# Mutations of a minibinder designed against ferredoxin

Target, ferredoxin: MPKVTFLIDNKTAEAQDGELLREVCQKNDFTLPFGCENGLCGTCLVAIKSGAEHLSPKTDQEKETLDVLMAYEDQRLACQCRVRGGDVTFDLE

Starting minibinder: QSLEEKLRIFQNEIVFFREKLKFFSKRGSRKDKNLRKLRRLFIRYNDSLFKMMEYIKEGDDKKAFNEYLELEYLIKELYKLIEKLYKEILQ

Co-folded model of the target and the binder:
Amino acid sequence: MPKVTFLIDNKTAEAQDGELLREVCQKNDFTLPFGCENGLCGTCLVAIKSGAEHLSPKTDQEKETLDVLMAYEDQRLACQCRVRGGDVTFDLE
Amino acid sequence: QSLEEKLRIFQNEIVFFREKLKFFSKRGSRKDKNLRKLRRLFIRYNDSLFKMMEYIKEGDDKKAFNEYLELEYLIKELYKLIEKLYKEILQ
């Protein structure tokens, strides 16, 4: 089962394979805010520290929003991510 | 000014703020506290702008007005922070 670690909370949780990262965060009370949840606002922007290959591909809306925000190459919108096939570690910055 | 006119002003300002975010992102450290704040304020601006647009479409003038108030606050904070970032470059 994938393990998801959020460095701000110093917390690790188990995820079901293919589970939405937002649901993993919310079920385990991670301190990550969510806004629109449709990849439009950028409120859930995170930096992936390891395991980016275990996240679903960027959606088209996510790519557009990340460009608008001048996001770094290691950043994603958590509301657009599913965890599959391995562990993921992320941080707010 | 109507909420629709205010919305157009906010939509025009986002272009300027994004260009400033781009300018400082290319020149500053990723760990610079003021640059991180600039991105976060821009994210809040983007969020409130989308919400205001949706509330106007739905005819929810009260919620649209609340987003207008947030955007007015954010514009002031964004300009103050941009000025602060310019001073960091010019010193």

All structures and changes in binding described here came from computation, and none was measured.

1. The first mutant combined I43->F and F50->I in binder helix 2. In the starting design, the initial parent sequence, I43 lay against target G42, T43 and L69, and F50 against target L40. Binding was evaluated for the pair, which was predicted to hurt it severely. The mutant could not be placed on the target with confidence and was discarded. A rigid ring may have been too bulky at position 43, or isoleucine too short to replace the ring at position 50, but the two effects could not be separated.

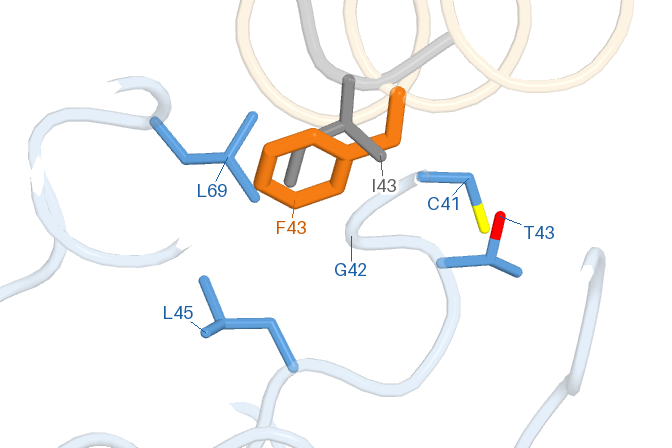
Binder mutation I43->F is shown with target C41, G42, T43, L45 and L69, with the old side chain in gray, the new one in orange and target residues in blue. In every panel, a dashed line is a polar contact in that particular model; the text counts only contacts that most of the models share.

2. L21->I changed a residue of binder helix 1 that rested on target L69 and M70. Predicted binding to the target under this mutation was improved, and the mutant became the parent sequence. I21 retained only the contact with M70. Elsewhere, binder R18 gained packing against target M70 and binder N46 against target L69, while binder R40 lost its hydrogen bond to the target L45 backbone and binder F42 lost contact with target V68. Moving the branch point of the side chain closer to the backbone probably let the helices settle differently around these hydrophobic target residues.

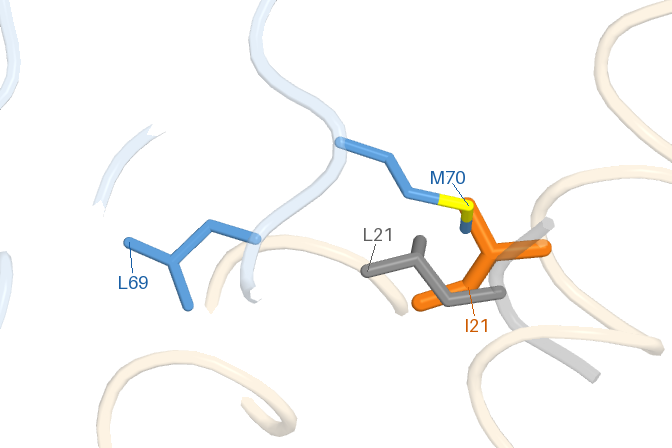
Binder mutation L21->I is shown with target L69 and M70.

3. L78->M altered binder helix 3, where the leucine had no persistent contact with the target. The mutation had a neutral influence on predicted binding and was not retained. M78 also stayed clear of the target, so this exchange of similar hydrophobic side chains presumably left the binding surface as it was.

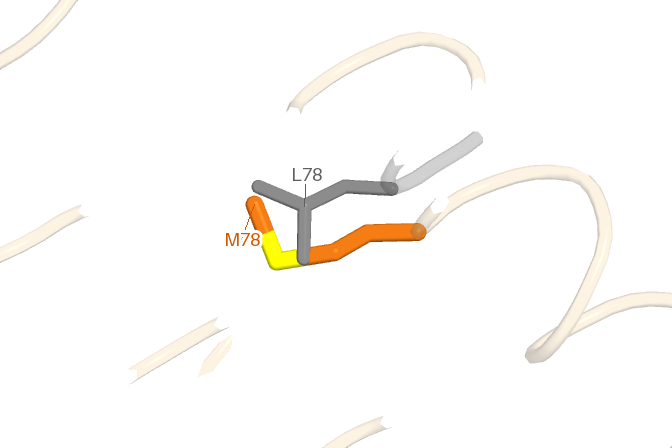
Binder mutation L78->M is shown, with no target residue near enough to draw.

4. The next mutant carried R18->M in helix 1, R30->F in a loop, and R39->L and N46->L in helix 2. Binder R18 had hydrogen-bonded to the backbone of target D67 and V68 and packed against V68 and M70. Binder R30 had formed a salt bridge with target D74 and lain against Y72, close to the like charge of target K49. Binder R39 had hydrogen-bonded to target Y72 and the M70 backbone, and also leaned on Y72. Binder N46 had hydrogen-bonded to the target L40 backbone and touched L69.

This binder was predicted to be a far weaker hit than the parent sequence and was dropped. No reliable bound structure emerged. The hydrophobic replacements could supply neither the side-chain hydrogen bonds nor the salt bridge, which probably accounted for the loss, although no single mutation could be blamed.

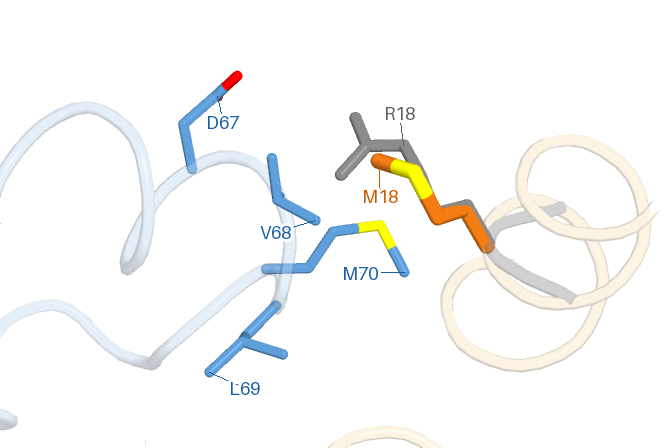
Binder mutation R18->M is shown with target D67, V68, L69 and M70, with the mutant superimposed on the pose of the earlier design.

5. K22->G in helix 1 was paired with F42->L in helix 2. Binder K22 had rested against target M70, and binder F42 against target L69. The variant showed improved binding in the prediction and replaced the parent sequence. G22 only grazed M70, whereas L42 kept the contact with L69. Leucine may have fitted that aliphatic neighbor better than a ring did, or removing the lysine may have eased the approach to M70. The contacts did not reveal which mutation was responsible.

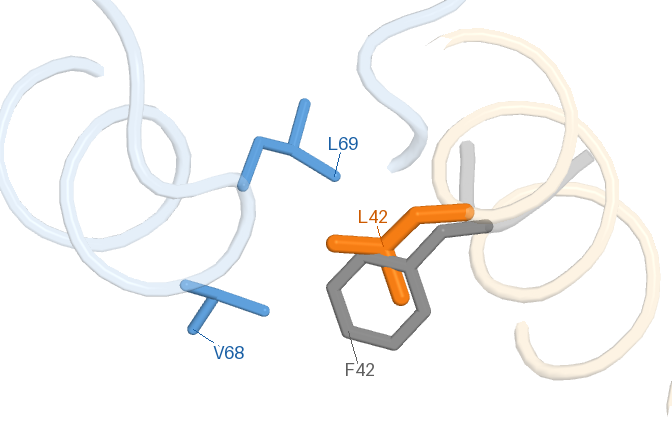
Binder mutation F42->L is shown with target V68 and L69.

6. D47->A shortened a helix 2 side chain that lay against target C41. Given this mutation, the model expected improved binding, and the mutant became the parent sequence. A47 made only faint contact with target C41 and T43. The benefit therefore probably came from removing a carboxylate, which is costly to shield from water when it has no charged partner. Alanine also favors a helix more than aspartate does.

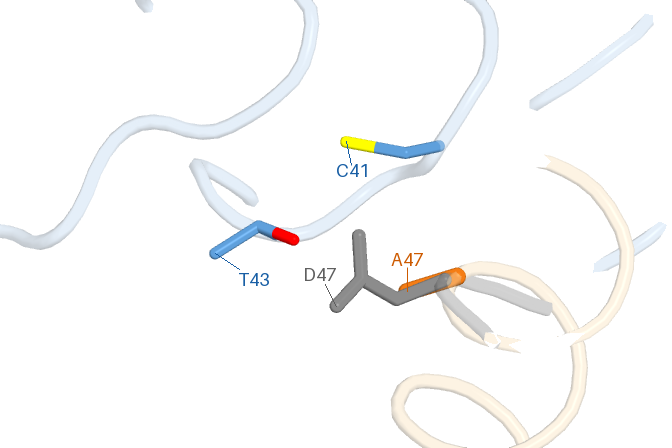
Binder mutation D47->A is shown with target C41 and T43.

7. I14->R in helix 1 was combined with I43->V, F50->Y and K51->R in helix 2. Binder I14 had scarcely reached target V68, I43 had packed against target L45 and L69, and F50 had covered target C36 and L40. Binder K51 had no lasting target contact. Binding was evaluated for the set, which was predicted to help, and all four mutations were carried forward.

R14 now packed against target V68, V43 kept L69 but left L45, and Y50 added target C41 to the residues covered by the ring. R51 remained out of contact. Binder R18 gained packing against target D67 and lost its hydrogen bond to the V68 backbone. The longer reach of arginine and the wider coverage by tyrosine were plausible contributors, but neither was tested alone.

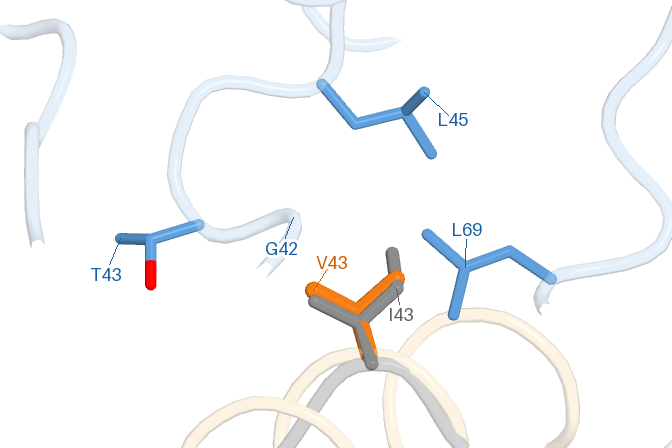
Binder mutation I43->V is shown with target G42, T43, L45 and L69.

8. V43->Q placed a longer, polar side chain in helix 2, where valine had packed against target L69. Predicted binding under this mutation was impaired, and valine was kept. Q43 hydrogen-bonded to the backbone of target G42 and T43 and touched L45, but no longer packed against L69. Binder R39 gained packing against target M70, and binder A47 formed a backbone-to-backbone hydrogen bond with target C41. These additions apparently did not repay the loss of the hydrophobic contact and the cost of drawing an amide out of water.

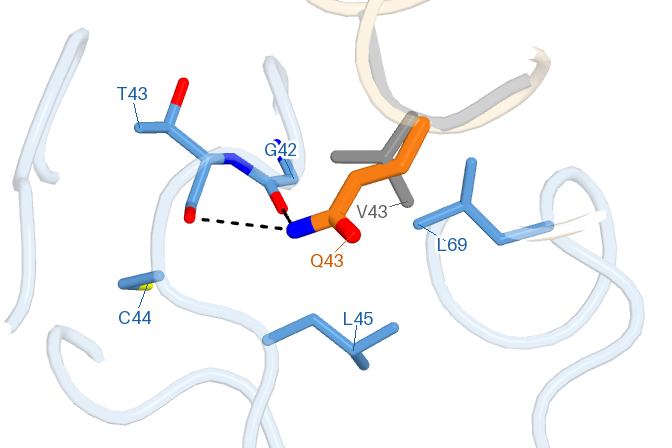
Binder mutation V43->Q is shown with target G42, T43, C44, L45 and L69.

9. I21->V and G22->L in helix 1 were introduced with R39->K and L42->Q in helix 2. Binder I21 had packed against target M70, which G22 only brushed. Binder R39 had hydrogen-bonded to the target M70 backbone and to Y72 while lying against that ring, and binder L42 had packed against target L69. Together, the mutations strongly disfavored predicted binding and were rejected. The bound arrangement was too uncertain for new contacts to be assigned. Glutamine may have been too polar beside L69, lysine may have failed to reproduce the hydrogen bonds of arginine, or the altered shape of helix 1 may have fitted M70 poorly.

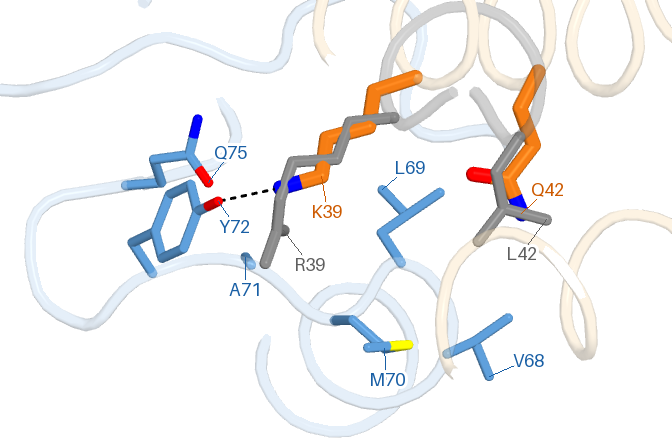
Binder mutations R39->K and L42->Q are shown with target V68, L69, M70, A71, Y72 and Q75.

10. E58->Q removed a negative charge from helix 2 at a position without sustained target contact. The resulting binder was predicted to be a comparable hit to the parent sequence, which was kept. Q58 did not engage the target either, suggesting that this charge lay too far from the interface to matter.

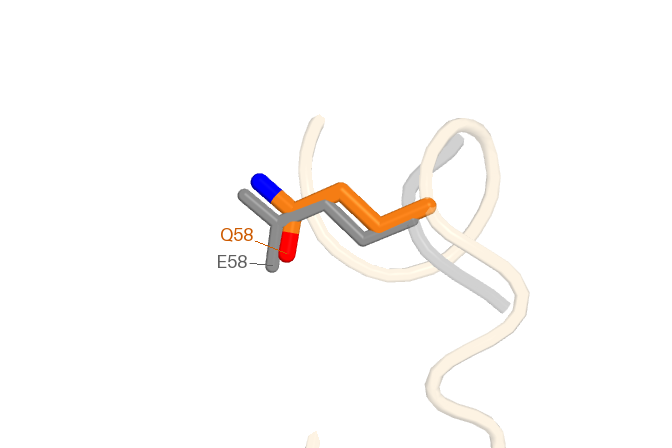
Binder mutation E58->Q is shown, with no target residue in drawing range.

11. K20->P in helix 1 was paired with I75->T in helix 3. Neither original residue was in steady contact with the target. The variant showed reduced predicted binding and was set aside. The new residues also made no steady contact, although binder R18 regained its hydrogen bond to the target V68 backbone and lost packing against D67. The effect was probably indirect. Proline could have distorted the helix that presents binder R18 and I21, and threonine could have weakened hydrophobic packing within the binder.

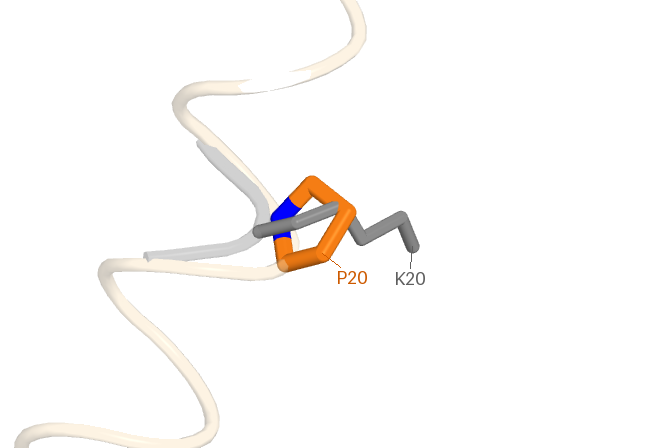
Binder mutation K20->P is shown, with no target residue close enough to appear.

12. S25->T in helix 1 was combined with R36->K in helix 2. Binder S25 had just reached target Y72, and binder R36 had both packed against target E93 and formed a salt bridge with it. Given these mutations, the model expected essentially unaltered binding, and neither was adopted. T25 remained marginal to Y72, while K36 lost the packing but kept the salt bridge. Conserving the positive charge appeared to be sufficient opposite E93.

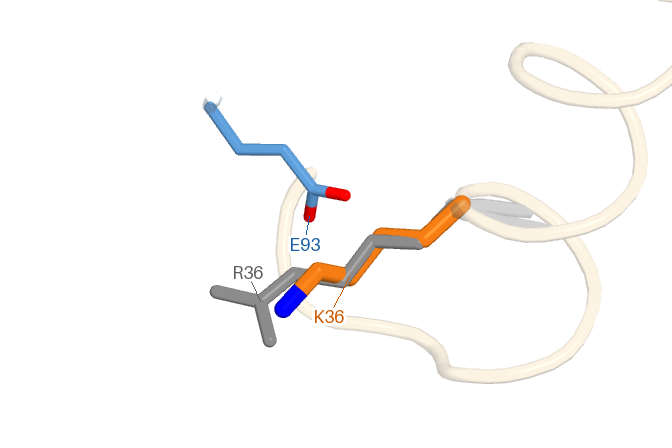
Binder mutation R36->K is shown with target E93.

13. R44->E reversed a charge in helix 2 and was accompanied by L78->M in helix 3. Neither binder position had a persistent target contact. Binding was evaluated for the pair, which was predicted neither to help nor to hurt, so the parent sequence stood. E44 and M78 likewise stayed off the target. Although position 44 adjoined the contacting V43 in sequence, the turn of the helix probably directed it away from the interface.

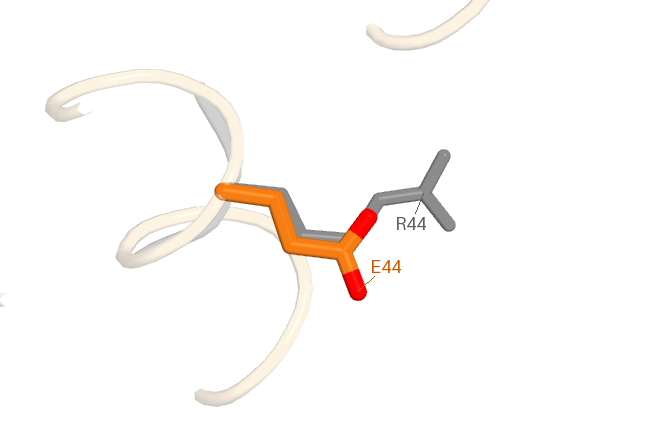
Binder mutation R44->E is shown, with no target residue near enough to draw.

14. R18->F replaced the helix 1 arginine that formed a salt bridge with target D67, hydrogen-bonded to its backbone, and packed against target D67, V68 and M70. Predicted binding under this mutation was severely impaired, and arginine was retained. F18 still packed against the same target residues, but both polar interactions were gone. Because this mutation was made alone, it indicated that packing was insufficient here. The ring probably also covered the D67 carboxylate without offering it a partner.

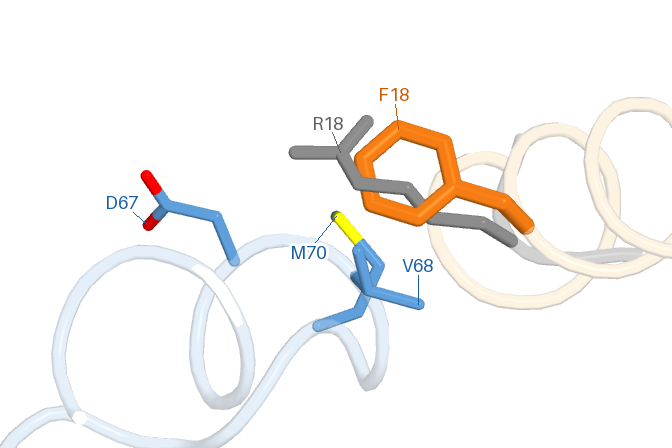
Binder mutation R18->F is shown with target D67, V68 and M70.

15. N12->R added a positive charge to helix 1, where the asparagine made no regular contact with the target. The mutation had a neutral influence on computed binding and was not carried forward. Despite its length, R12 found no steady partner on the target. Extra positive charge thus seemed to offer little when it was not positioned against a target residue.

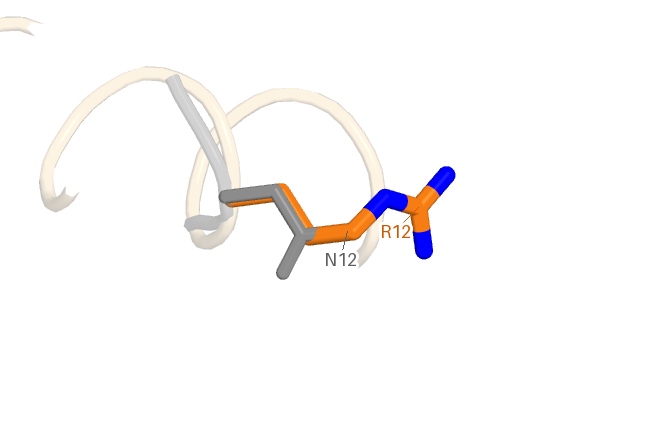
Binder mutation N12->R is shown, with no target residue in drawing range.

16. N46->P altered the helix 2 residue that hydrogen-bonded to the backbone of target L40 and C41 and packed against target L69. This binder was predicted to be a much weaker hit than the parent sequence and was discarded. It yielded no dependable model of the complex. Proline cannot donate hydrogen bonds and tends to bend a helix, so it probably both removed the link to the target loop and displaced neighboring interface residues. The contribution of the asparagine could not be separated from this likely distortion.

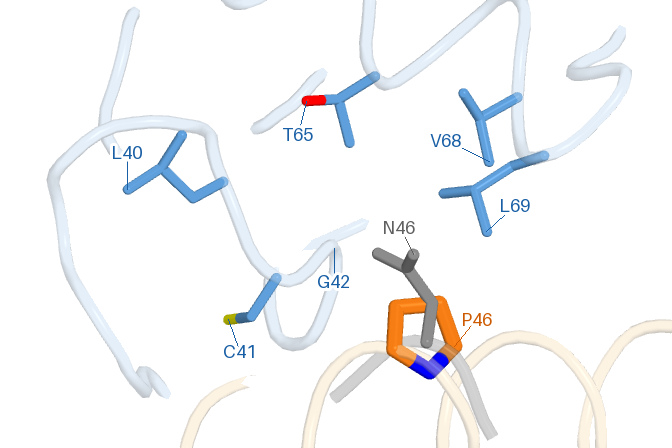
Binder mutation N46->P is shown with target L40, C41, G42, T65, V68 and L69.

17. R36->K was next made alone, again replacing the helix 2 arginine that packed against target E93 and formed a salt bridge with it. The variant showed essentially unchanged predicted binding, and the parent sequence was kept. This time K36 preserved both the packing and the salt bridge. In agreement with mutant 12, either long, basic side chain appeared to suit this glutamate.

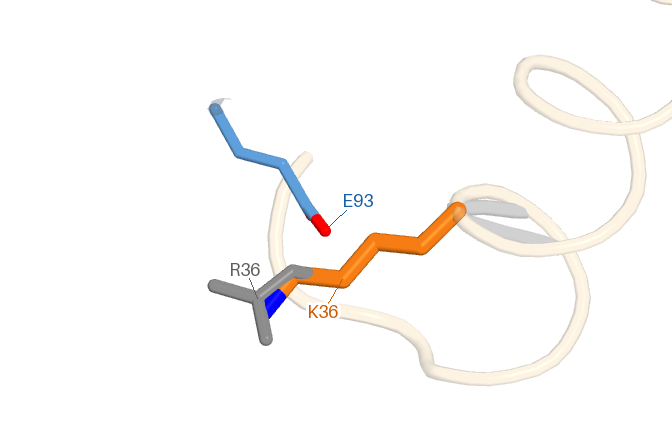
Binder mutation R36->K, made alone, is shown with target E93.

18. N66->M exchanged a polar residue for a hydrophobic one in helix 3, at a position lacking steady target contact. Given this mutation, the model expected about the same binding, and it was not retained. M66 also lay outside the interface, so its added hydrophobic surface presumably had nothing on the target to cover.

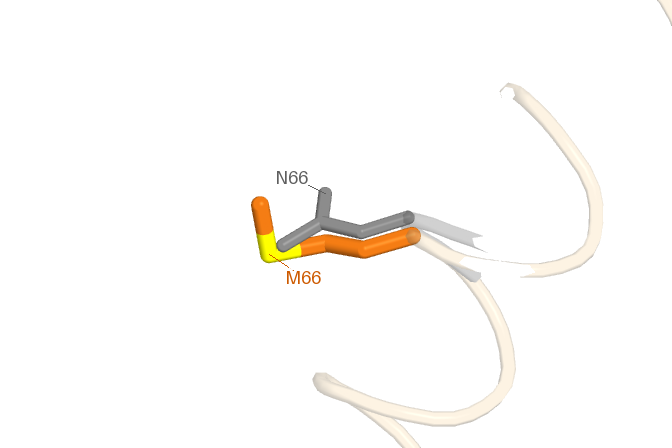
Binder mutation N66->M is shown, with no target residue close enough to appear.

19. R18->V in helix 1 was paired with V43->I, which restored the starting residue in helix 2. Binder R18 had supplied the salt bridge and backbone hydrogen bond to target D67 and packed against D67, V68 and M70, while binder V43 had packed against target L69. Binding was evaluated for the pair, which was predicted to hurt it, and the mutant was rejected. V18 reached only target M70, and I43 packed against target L45 instead of L69. Loss of the D67 interactions was the likelier cause, in view of mutant 14, although position 43 may have contributed. The decline was smaller than with F18, a difference the contacts did not explain.

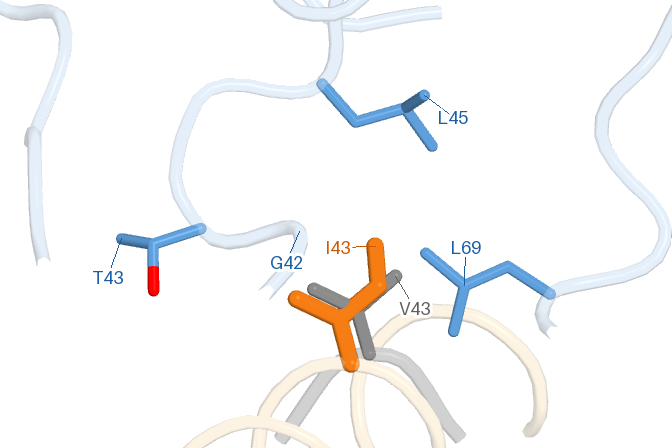
Binder mutation V43->I is shown with target G42, T43, L45 and L69.

The best design overall was mutant 7, which carried I14->R, L21->I, K22->G, F42->L, I43->V, D47->A, F50->Y and K51->R. It was predicted to bind far better than the starting design, and its interface was modelled with confidence.

Final minibinder: QSLEEKLRIFQNERVFFREKIGFFSKRGSRKDKNLRKLRRLLVRYNASLYRMMEYIKEGDDKKAFNEYLELEYLIKELYKLIEKLYKEILQ

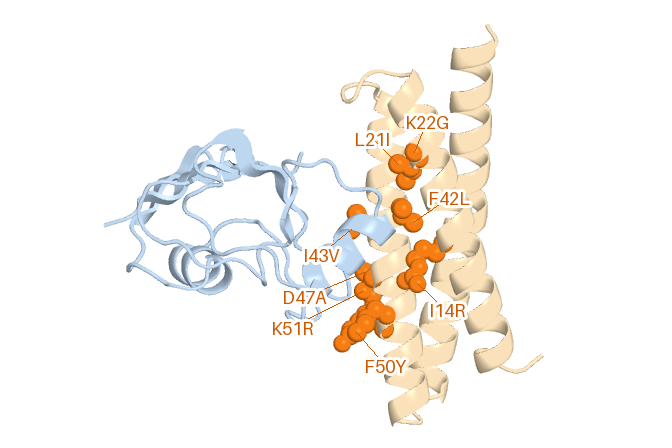
The final complex is shown with the target in pale blue, the binder in pale orange, and side chains that differ from the starting design as orange spheres.

The predictions favored a binder that covered the hydrophobic target residues V68, L69 and M70 and flanked them with well-placed polar groups. Compact aliphatic side chains suited this patch, with binder I21 against M70 and binder L42 and V43 against L69, while binder R14 reached V68. The clearest polar preference was for arginine at binder position 18, opposite target D67, since every mutant lacking it had weaker predicted binding. Along the target loop containing C36, L40 and C41, the favored combination was a hydrogen-bonding asparagine at binder position 46, a small uncharged residue at 47 and an aromatic ring at 50. Binder R30 paired with target D74, and binder R39 bonded to target Y72 and the M70 backbone, although these arginines, like the ring at 50, were changed only alongside other residues. Either arginine or lysine served at binder position 36, opposite target E93.

The predictions disfavored hydrophobic replacement of the polar contacts, aspartate at binder position 47, and glutamine at 43, even though it added hydrogen bonds. Both mutants with proline in an interface helix also fared worse. Mutations at binder positions 12, 44, 58, 66 and 78, which made no steady contact with the target, offered no predicted benefit.